Substitutions in a minibinder against sulfopyruvate decarboxylase, subunit alpha

The target was the alpha subunit of sulfopyruvate decarboxylase.

Target sequence: MSISSKIVDDFIAEGVEFITTVPCKQLAGVIDEVEARPEIHHVPSNKEDEGMGLCAGAFMGGKKPAIIMQNTAIGVTINTLATLTQYYRMPLPMLISYRGELREPVACQVEMAVHTKALLNQMLIPTFHFHKESDAAELPEILKYTFMCNKPVAILTDASFWGGYGDQ

Starting binder sequence: GSLRQNFLIAAKMAEYLGLFPEFKKNIKERILEKLDDEELKKEVIEMIAKAEDVDDVVEVMVTVQENLN

Computed backbone of the complex, before any changes:
């Protein structure tokens, strides 16, 4: 079982029925798994802040949502997270591809990565960071926490988590 | 996106999913959690009950959020 399949199995087991995704290379495997699962209504979105709105609509309609996104877009989601998701106490697991650490080759991504954890902390968003595949054993409990507490929750997954050596 | 645009995206997604009645019910409950004034609560309950479409609900959400400080 791939780590991507395990993650989507965990979403389904916790009752997630709606997932929006913003594509990136690191997330391609998990997005493919989401698209393959008939239990999930998958809506690709063009921007992460639009995706936040889609998830809020699904949740207020009675469906448990999740979003799959990049950390470099966290800045454009701040307004929607604050004024909609947090203000109205909506649960939202955010599976986040975490880029821009020391070895990041794209300079503009480095700037946002420096601030990602600080911004999440300042917004009071509970944040969990998976560095290796075995860390995903905690995902079911994180999802239960998210839907119990009615908050957005960030789950950061870095290159080490996805790569497992020999990764793309 | 603007506040109104974000609310419209949410409401239209619920409508697209065939879940607009549940959306109305749940967003009403979330709005009422934010209010302390009993007369304002009664007004919100009435406005949501009269809301027939997505635009009506979004207008309530915008009005409430822009008028709370």
């Amino acid at each position: 079982m791939s780590i991507s399949s395990k993650i989507v199995d965990d979403f389904i087991a916790e009752g997630v029925e709606f997932i929006t995704t913003v594509p990136c290379k690191q997330l391609a495997g998990v997005i493919d798994e989401v698209e393959a699962r008939p239990e999930i209504h998958h809506v690709p979105s063009n921007k992460e802040d639009e995706g936040m709105g889609l998830c809020a609509g699904a949740f207020m309609g009675g469906k448990k949502p999740a979003i799959i996104m990049q950390n470099t877009a966290i800045g454009v989601t701040i307004n929607t997270l604050a004024t909609l998701t947090q203000y109205y106490r909506m649960p939202l697991p955010m599976l986040i591809s975490y880029r821009g650490e020391l070895r990041e080759p794209v300079a503009c991504q480095v700037e946002m990565a420096v601030h990602t954890k600080a911004l999440l902390n300042q917004m009071l968003i509970p944040t969990f960071h998976f560095h290796k595949e075995s860390d995903a054993a905690e995902l079911p409990e994180i999802l239960k926490y998210t839907f119990m507490c009615n908050k957005p929750v960030a789950i950061l997954t870095d290159a080490s988590f996805w790569g497992g050596y020999g990764d793309q | 996106g603007s506040l109104r645009q974000n609310f419209l995206i949410a409401a239209k997604m619920a409508e697209y999913l065939g879940l607009f009645p549940e959306f109305k019910k749940n967003i009403k409950e979330r709005i009422l959690e934010k209010l302390d004034d009993e007369e304002l609560k009664k007004e919100v309950i009435e406005m949501i009950a009269k809301a027939e479409d997505v635009d009506d609900v979004v207008e309530v959400m915008v009005t409430v959020q822009e008028n709370l400080n």

All structures and binding effects described here were computed, and experiments would be needed to confirm them.

1. A10I+L19W+R30I was predicted to be strongly deleterious, with no reliable binding pose. In the starting binder, Ala10 lay against target Ala56, and Leu19 against target Gly61 and Lys63. Arg30 packed on target Met60 and Tyr88 and hydrogen-bonded to the backbone of Tyr88 and Arg89. Isoleucine cannot make those side-chain bonds, and the two enlarged residues may have crowded the interface.

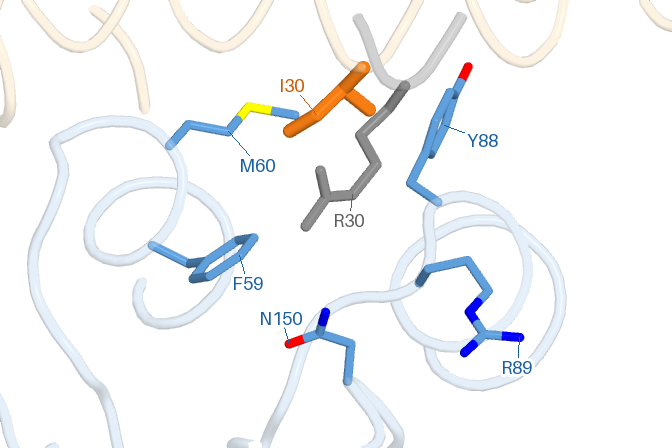
R30I is shown with target Met60, Tyr88 and Arg89, with the old side chain in gray, the new one in orange and target residues in blue. Each close-up shows one of several predicted models, with close polar atoms joined by dashes; only those that persist from model to model count as bonds in the text.

2. F7L+N26A+R30F greatly lowered predicted affinity and left the binder's placement uncertain. Binder Phe7 had packed on target Leu84 and Tyr88, while binder Asn26 had hydrogen-bonded to the backbone of target Met60. The variant removed an aromatic ring from the first site and the hydrogen-bonding side chains from positions 26 and 30, any of which could have mattered.

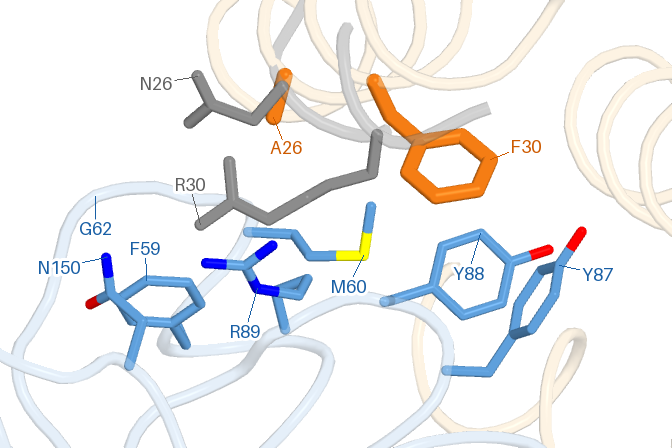
R30F and N26A are shown with target Phe59, Met60, Tyr88 and Arg89.

3. N6Q+A10S+I31M improved predicted binding and became the running best. Binder Ser10 kept alanine's contact with target Ala56 and added a hydrogen bond to the backbone of target Gly53. Binder Gln6 still packed on target Thr80 but lost asparagine's hydrogen bond to it, and Met31 touched target Tyr88 as isoleucine had. The small hydroxyl at position 10 was a plausible source of the gain, though it was not tested alone.

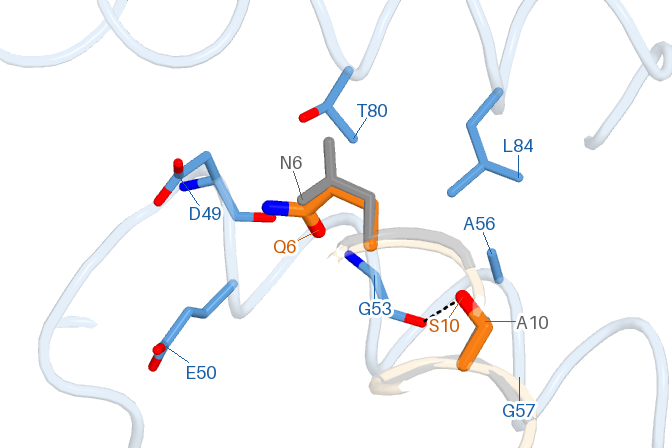
N6Q and A10S are shown with target Gly53, Ala56 and Thr80.

4. With S10E+L17A+E33R, the modelled interaction became much weaker, and no dependable pose emerged. Glutamate put a long, charged group where binder Ser10 had fitted against target Gly53 and Ala56. Alanine probably could not fill the space binder Leu17 had occupied against target Phe18, His41 and Ala58. Binder Glu33 had formed a salt bridge with target Arg89, which an arginine would tend to repel.

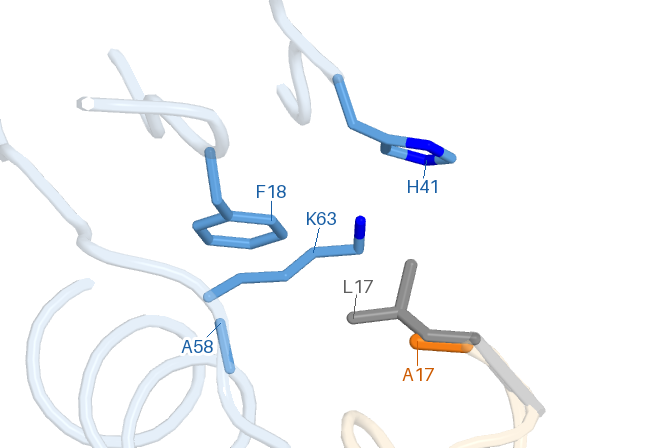
L17A, overlaid on the earlier design's pose, is shown with target Phe18, His41 and Ala58.

5. Predicted affinity fell sharply for L17I+E22V+N26H, which could not be placed with confidence. Isoleucine kept binder position 17 hydrophobic, but its branch near the backbone may have fitted target Phe18 and His41 less well. In the binder's second helix, valine replaced a glutamate resting on target Gly61, and histidine replaced the amide bonded to the backbone of target Met60.

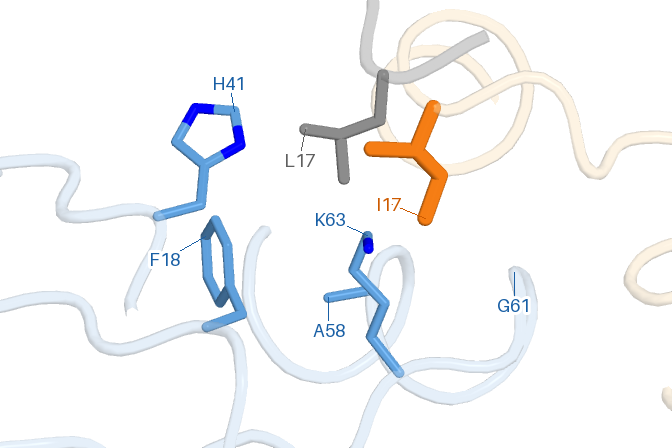
L17I is shown with target Phe18, His41 and Ala58.

6. L17M+F23H+R30K reduced predicted binding by a large margin. Binder Met17 retained target Phe18 and His41 but lost Ala58. Binder His23 kept the backbone-to-backbone hydrogen bond with target Met60 but lacked phenylalanine's packing on Gly57. Binder Lys30 touched only target Phe59, giving up arginine's packing and backbone bonds, and the salt bridge from binder Glu33 disappeared. Binder Ser10 switched its bond from target Gly53 to Gly57, suggesting that the helices had shifted.

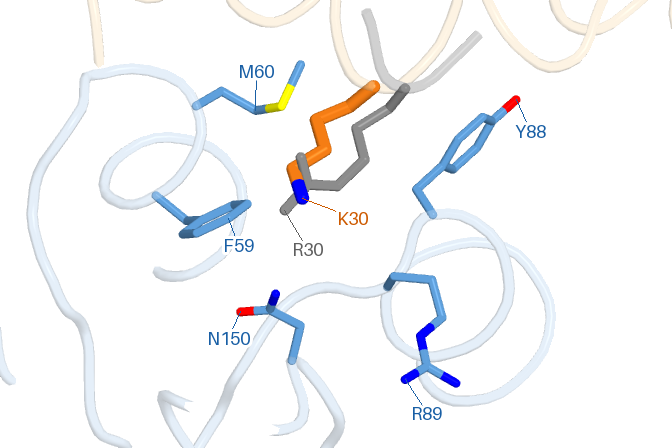
R30K is shown with target Phe59, Met60, Tyr88 and Arg89.

7. A14E+F23H+R30P was predicted to be highly deleterious and yielded no trustworthy pose. Binder Ala14 had only grazed target Gly57, where a glutamate may have lacked room. Histidine again put a smaller, more polar ring in place of binder Phe23. Proline could not reproduce the bonds of binder Arg30 and would be expected to distort the second helix.

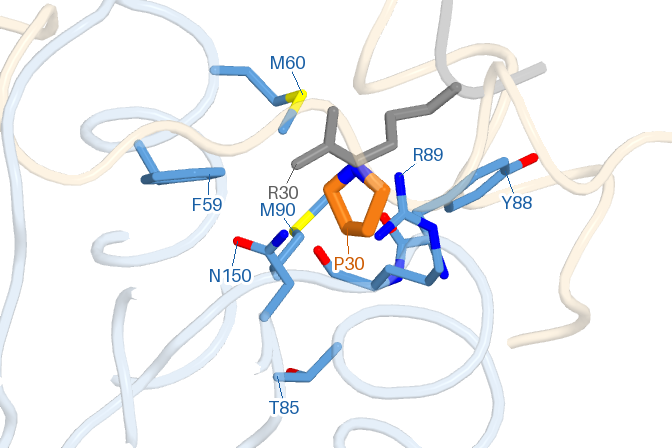
R30P, overlaid on the earlier design's pose, is shown with target Met60, Tyr88 and Arg89.

8. For I9W+L19Q+E33Q, predicted affinity was lower. Binder Ile9 had packed on target Glu50, Gly53 and Leu54, whereas tryptophan exchanged hydrophobic Leu54 for acidic Asp49. Binder Gln19 kept target Gly61 but lost Lys63, and neutral Gln33 made no lasting contact in place of the salt bridge to target Arg89. A restored hydrogen bond from binder Gln6 to target Thr80 evidently did not compensate.

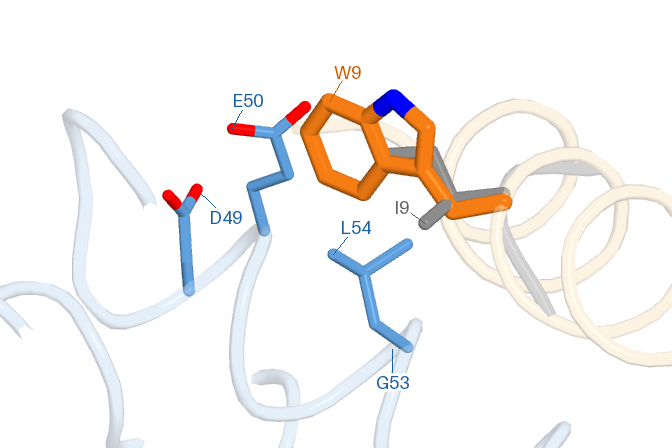
I9W is shown with target Asp49, Glu50, Gly53 and Leu54.

9. Q6F+L19I+R30K made the modelled interaction far weaker. Binder Phe6 packed on target Thr80 and also on Asp49, an unpromising partner for a nonpolar ring. Binder Ile19 kept leucine's contacts, and this time Lys30 reproduced arginine's packing and backbone bonds. The salt bridge between binder Glu33 and target Arg89 was lost again, but the contacts did not fully explain so large a drop.

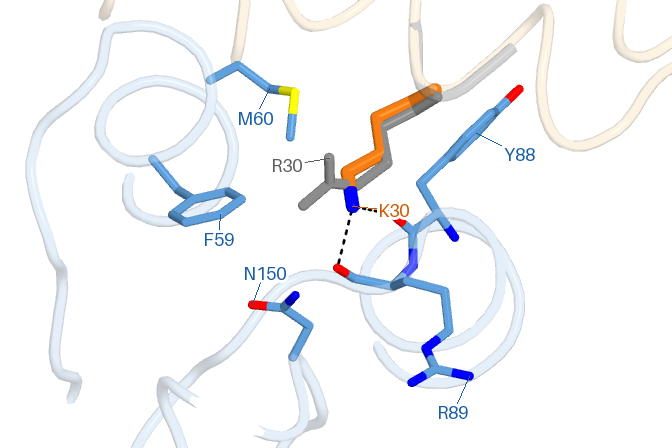
R30K is shown with target Phe59, Met60, Tyr88 and Arg89.

10. S2Q+E22Q+I27F increased predicted affinity and was carried forward as the running best. Binder Gln2 reached target Asn79, where serine had made no stable contact. Binder Gln22 and Phe27 kept their predecessors' packing on target Gly61 and Met60, respectively. Elsewhere, binder Leu3 met target Leu84 and binder Gln6 hydrogen-bonded to the backbone of target Asp49 and Gly53, although binder Arg30 came away from Met60. Closer seating of the start of the first helix may have accounted for the gain.

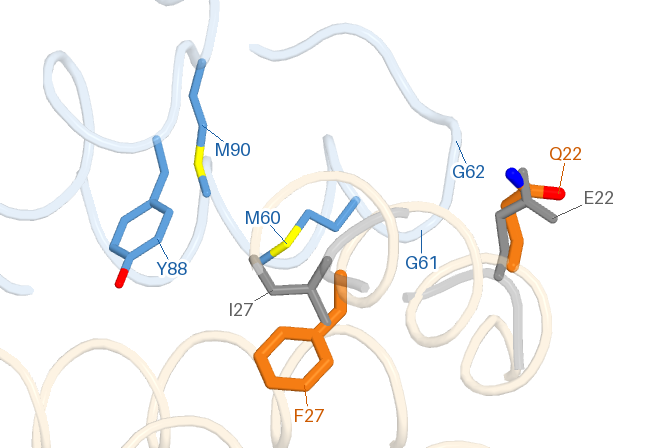
E22Q and I27F are shown with target Met60, Gly61 and Tyr88.

11. Predicted binding was greatly reduced by Q2P+Y16F+L19E. Binder Pro2 lost the contact with target Asn79, and the recently gained interactions of binder Leu3 and Gln6 went too. Binder Phe16, like tyrosine, only brushed target His41. Binder Glu19 kept target Gly61 but lost Lys63 despite their opposite charges, suggesting that this lysine had served as a packing surface.

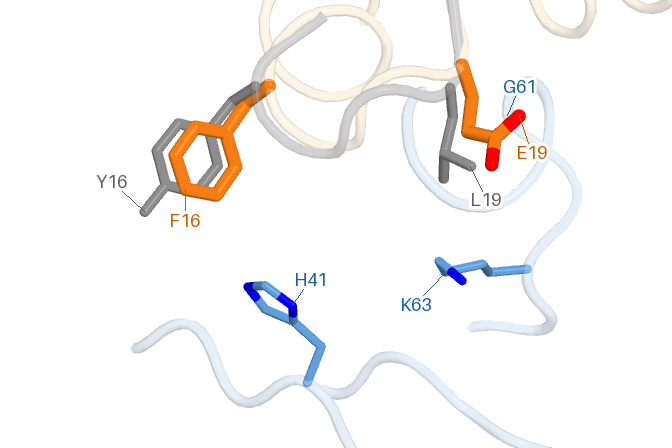
L19E and Y16F are shown with target His41, Gly61 and Lys63.

12. F7L+F27V+R30V caused a large decrease in predicted affinity, and the pose became unreliable. Binder Phe7 had covered target Met60, Leu84 and Tyr88, with binder Phe27 also on Met60. Shrinking both rings probably left this hydrophobic patch poorly filled. Valine at binder position 30 also had no way to bond to the backbone of target Tyr88 and Arg89.

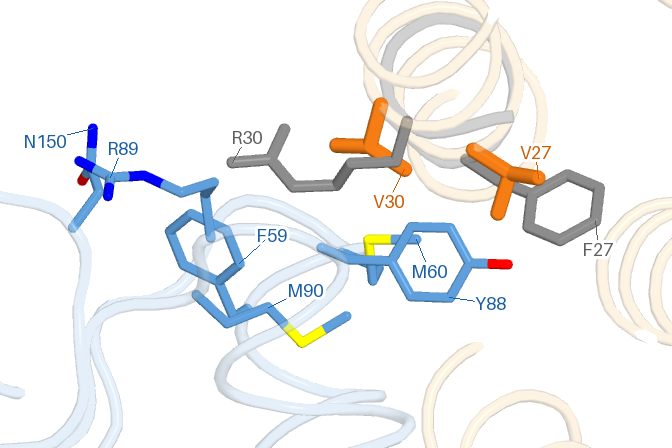
R30V and F27V are shown with target Met60, Tyr88, Arg89 and Met90.

13. The modelled interaction was much weaker with Q2L+F7T+L19Q, for which no convincing pose was found. Leucine removed the binder amide beside target Asn79, and glutamine made the contact with target Gly61 and Lys63 more polar. Threonine was probably too short and polar to replace binder Phe7 against target Leu84 and Tyr88.

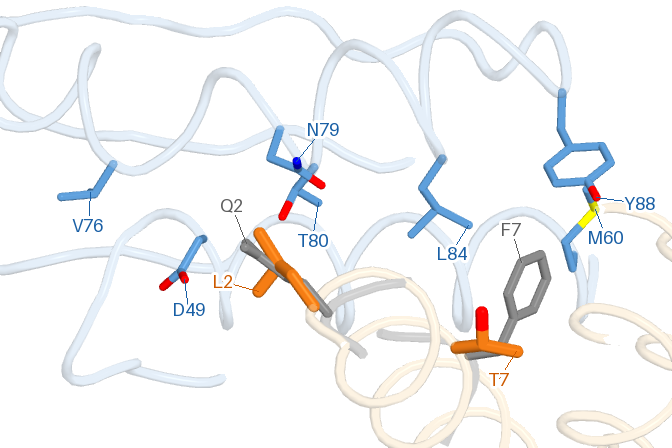
Q2L and F7T are shown with target Asn79, Leu84 and Tyr88.

14. F7Y+L17H+F23K was predicted to be strongly deleterious. Binder Tyr7 kept target Leu84 and Tyr88 and hydrogen-bonded to the latter, but lost Met60. Binder His17 bonded to target His41 and lost Phe18. Binder Lys23 gave up phenylalanine's packing on target Gly57 and Met60, along with the backbone bond, and brought a positive charge near target Lys63. Binder Gln2 and Leu3 also lost their contacts. The new hydrogen bonds apparently could not offset lost packing and possible repulsion.

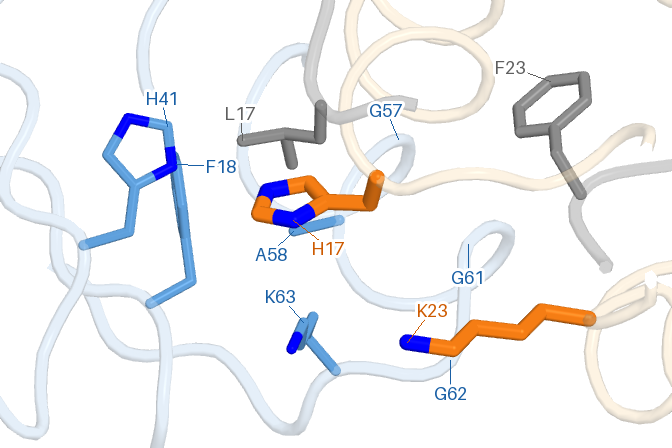
L17H and F23K are shown with target Phe18, His41, Gly61 and Lys63.

15. With Q2K+F7V+M13R, predicted affinity was far lower and the binding mode was unresolved. Binder Met13 had packed on target Phe18 and Leu54, a nonpolar site where arginine's charge would be costly to bury. Valine again deprived binder position 7 of its ring, while lysine replaced the glutamine touching target Asn79.

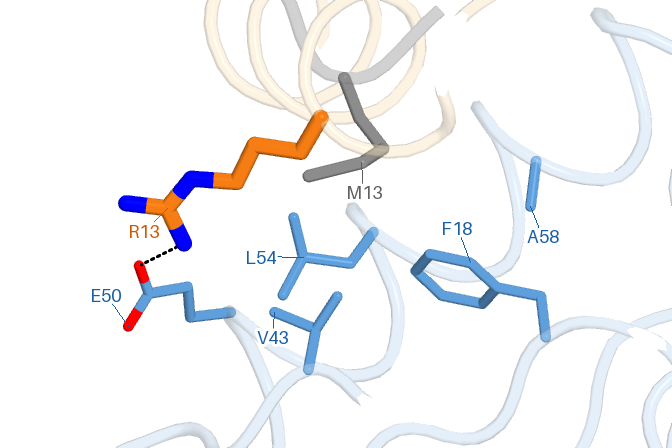
M13R is shown with target Phe18, Val43 and Leu54.

16. L35I+D56E+Q65H was predicted to be beneficial and became the running best. Binder positions 35 and 56 had no sustained target contact before or after. His65, in the binder's fourth helix, kept glutamine's hydrogen bond to target Tyr88 and added packing on Tyr87 and Tyr88. Binder Phe27 gained target Leu84 and Tyr88, and binder Met13 gained target Val43, while binder Phe7 lost target Met60. A ring able to both pack and hydrogen-bond was the likeliest explanation, though indirect effects of the other substitutions remained possible.

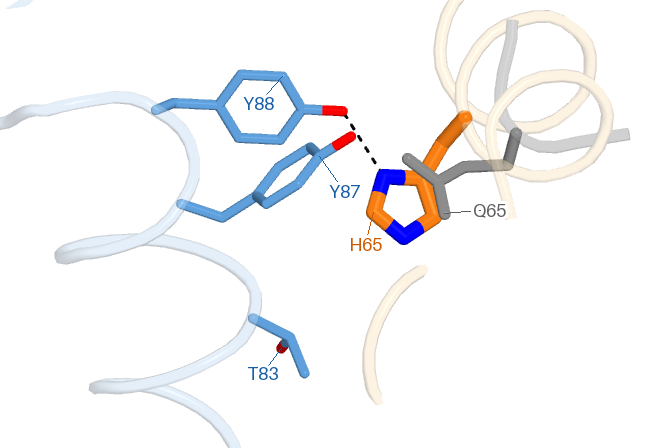
Q65H is shown with target Thr83, Tyr87 and Tyr88.

17. M13Y+K34V+H65W sharply reduced predicted binding, leaving no well-defined pose. Tyrosine may have been too rigid for the site of binder Met13 among target Phe18, Val43 and Leu54. Valine could not make the hydrogen bond from binder Lys34 to the backbone of target Tyr87. Tryptophan may have been too bulky to take the place of binder His65 beside the target tyrosines.

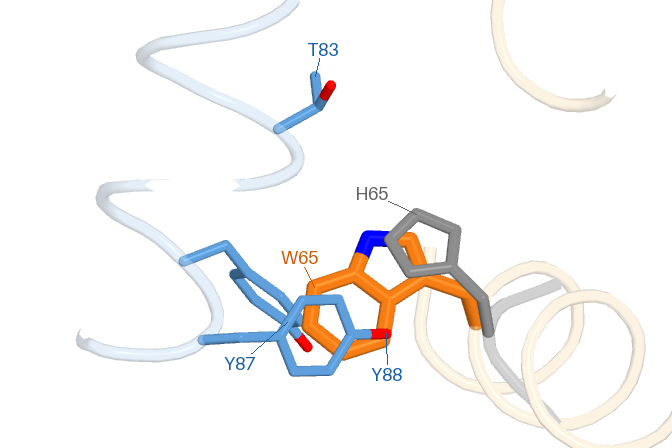
H65W, overlaid on the earlier design's pose, is shown with target Thr83, Tyr87 and Tyr88.

18. Predicted affinity decreased steeply for M13V+F23V+N26M, which also lacked a credible pose. The short valines probably could not reach the surfaces covered by binder Met13 (target Phe18, Val43 and Leu54) and binder Phe23 (target Gly57 and Met60). Methionine could not replace the side-chain hydrogen bond from binder Asn26 to the target backbone.

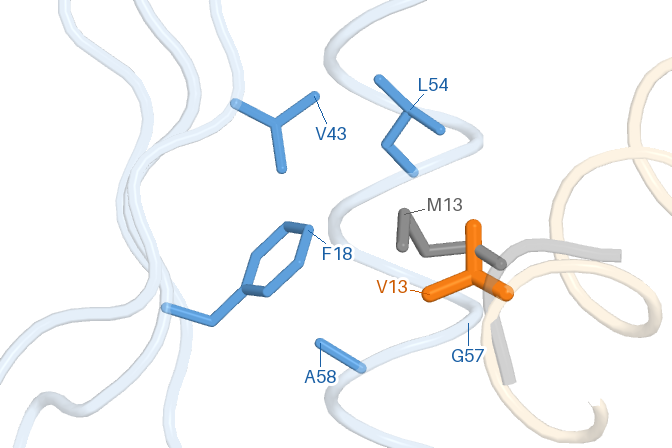
M13V is shown with target Phe18, Val43 and Leu54.

The best design overall was variant 16, which combined N6Q+A10S+I31M, S2Q+E22Q+I27F and L35I+D56E+Q65H. Its predicted binding was greatly improved over the start, and its interface was modelled with confidence.

Final binder sequence: GQLRQQFLISAKMAEYLGLFPQFKKNFKERMLEKIDDEELKKEVIEMIAKAEDVDEVVEVMVTVHENLN

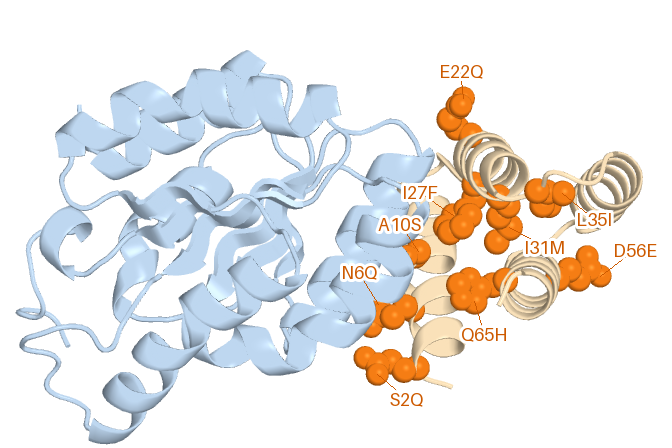
The whole final complex is shown with the target in pale blue, the binder in pale orange and the side chains that differ from the start as orange spheres.

Because substitutions were always made in groups, the preferences of single positions remained inferences. The predictions favored hydrophobic packing from the binder's first two helices. Binder Phe7 and Phe27 covered the patch around target Leu84 and Tyr88, and binder Phe23 lay on target Gly57 and Met60. Binder Ile9, Met13 and Leu17 supplied aliphatic or flexible nonpolar side chains along target Leu54, Val43, Phe18 and His41, with binder Leu19 on target Gly61 and Lys63.

Around this core, the predictions favored polar side chains that reached the target backbone: binder Gln6 and a small Ser10 near target Gly53, Asn26 at target Met60, and Arg30 and Lys34 along target Tyr87 to Arg89. They also favored a binder glutamine at position 2 for target Asn79, an acid at 33 for target Arg89, and histidine at 65 for the target tyrosines.

The changes to avoid, on these predictions, were smaller side chains at binder positions 7, 13, 17 and 23, bulk at 9 and 10, and charge at 13 or 23. Even conservative replacements of binder Leu17, Leu19, Asn26 or Arg30 appeared only in variants with lower predicted affinity. The predicted gains came from variants that left these residues in place and added packing or hydrogen bonds around them.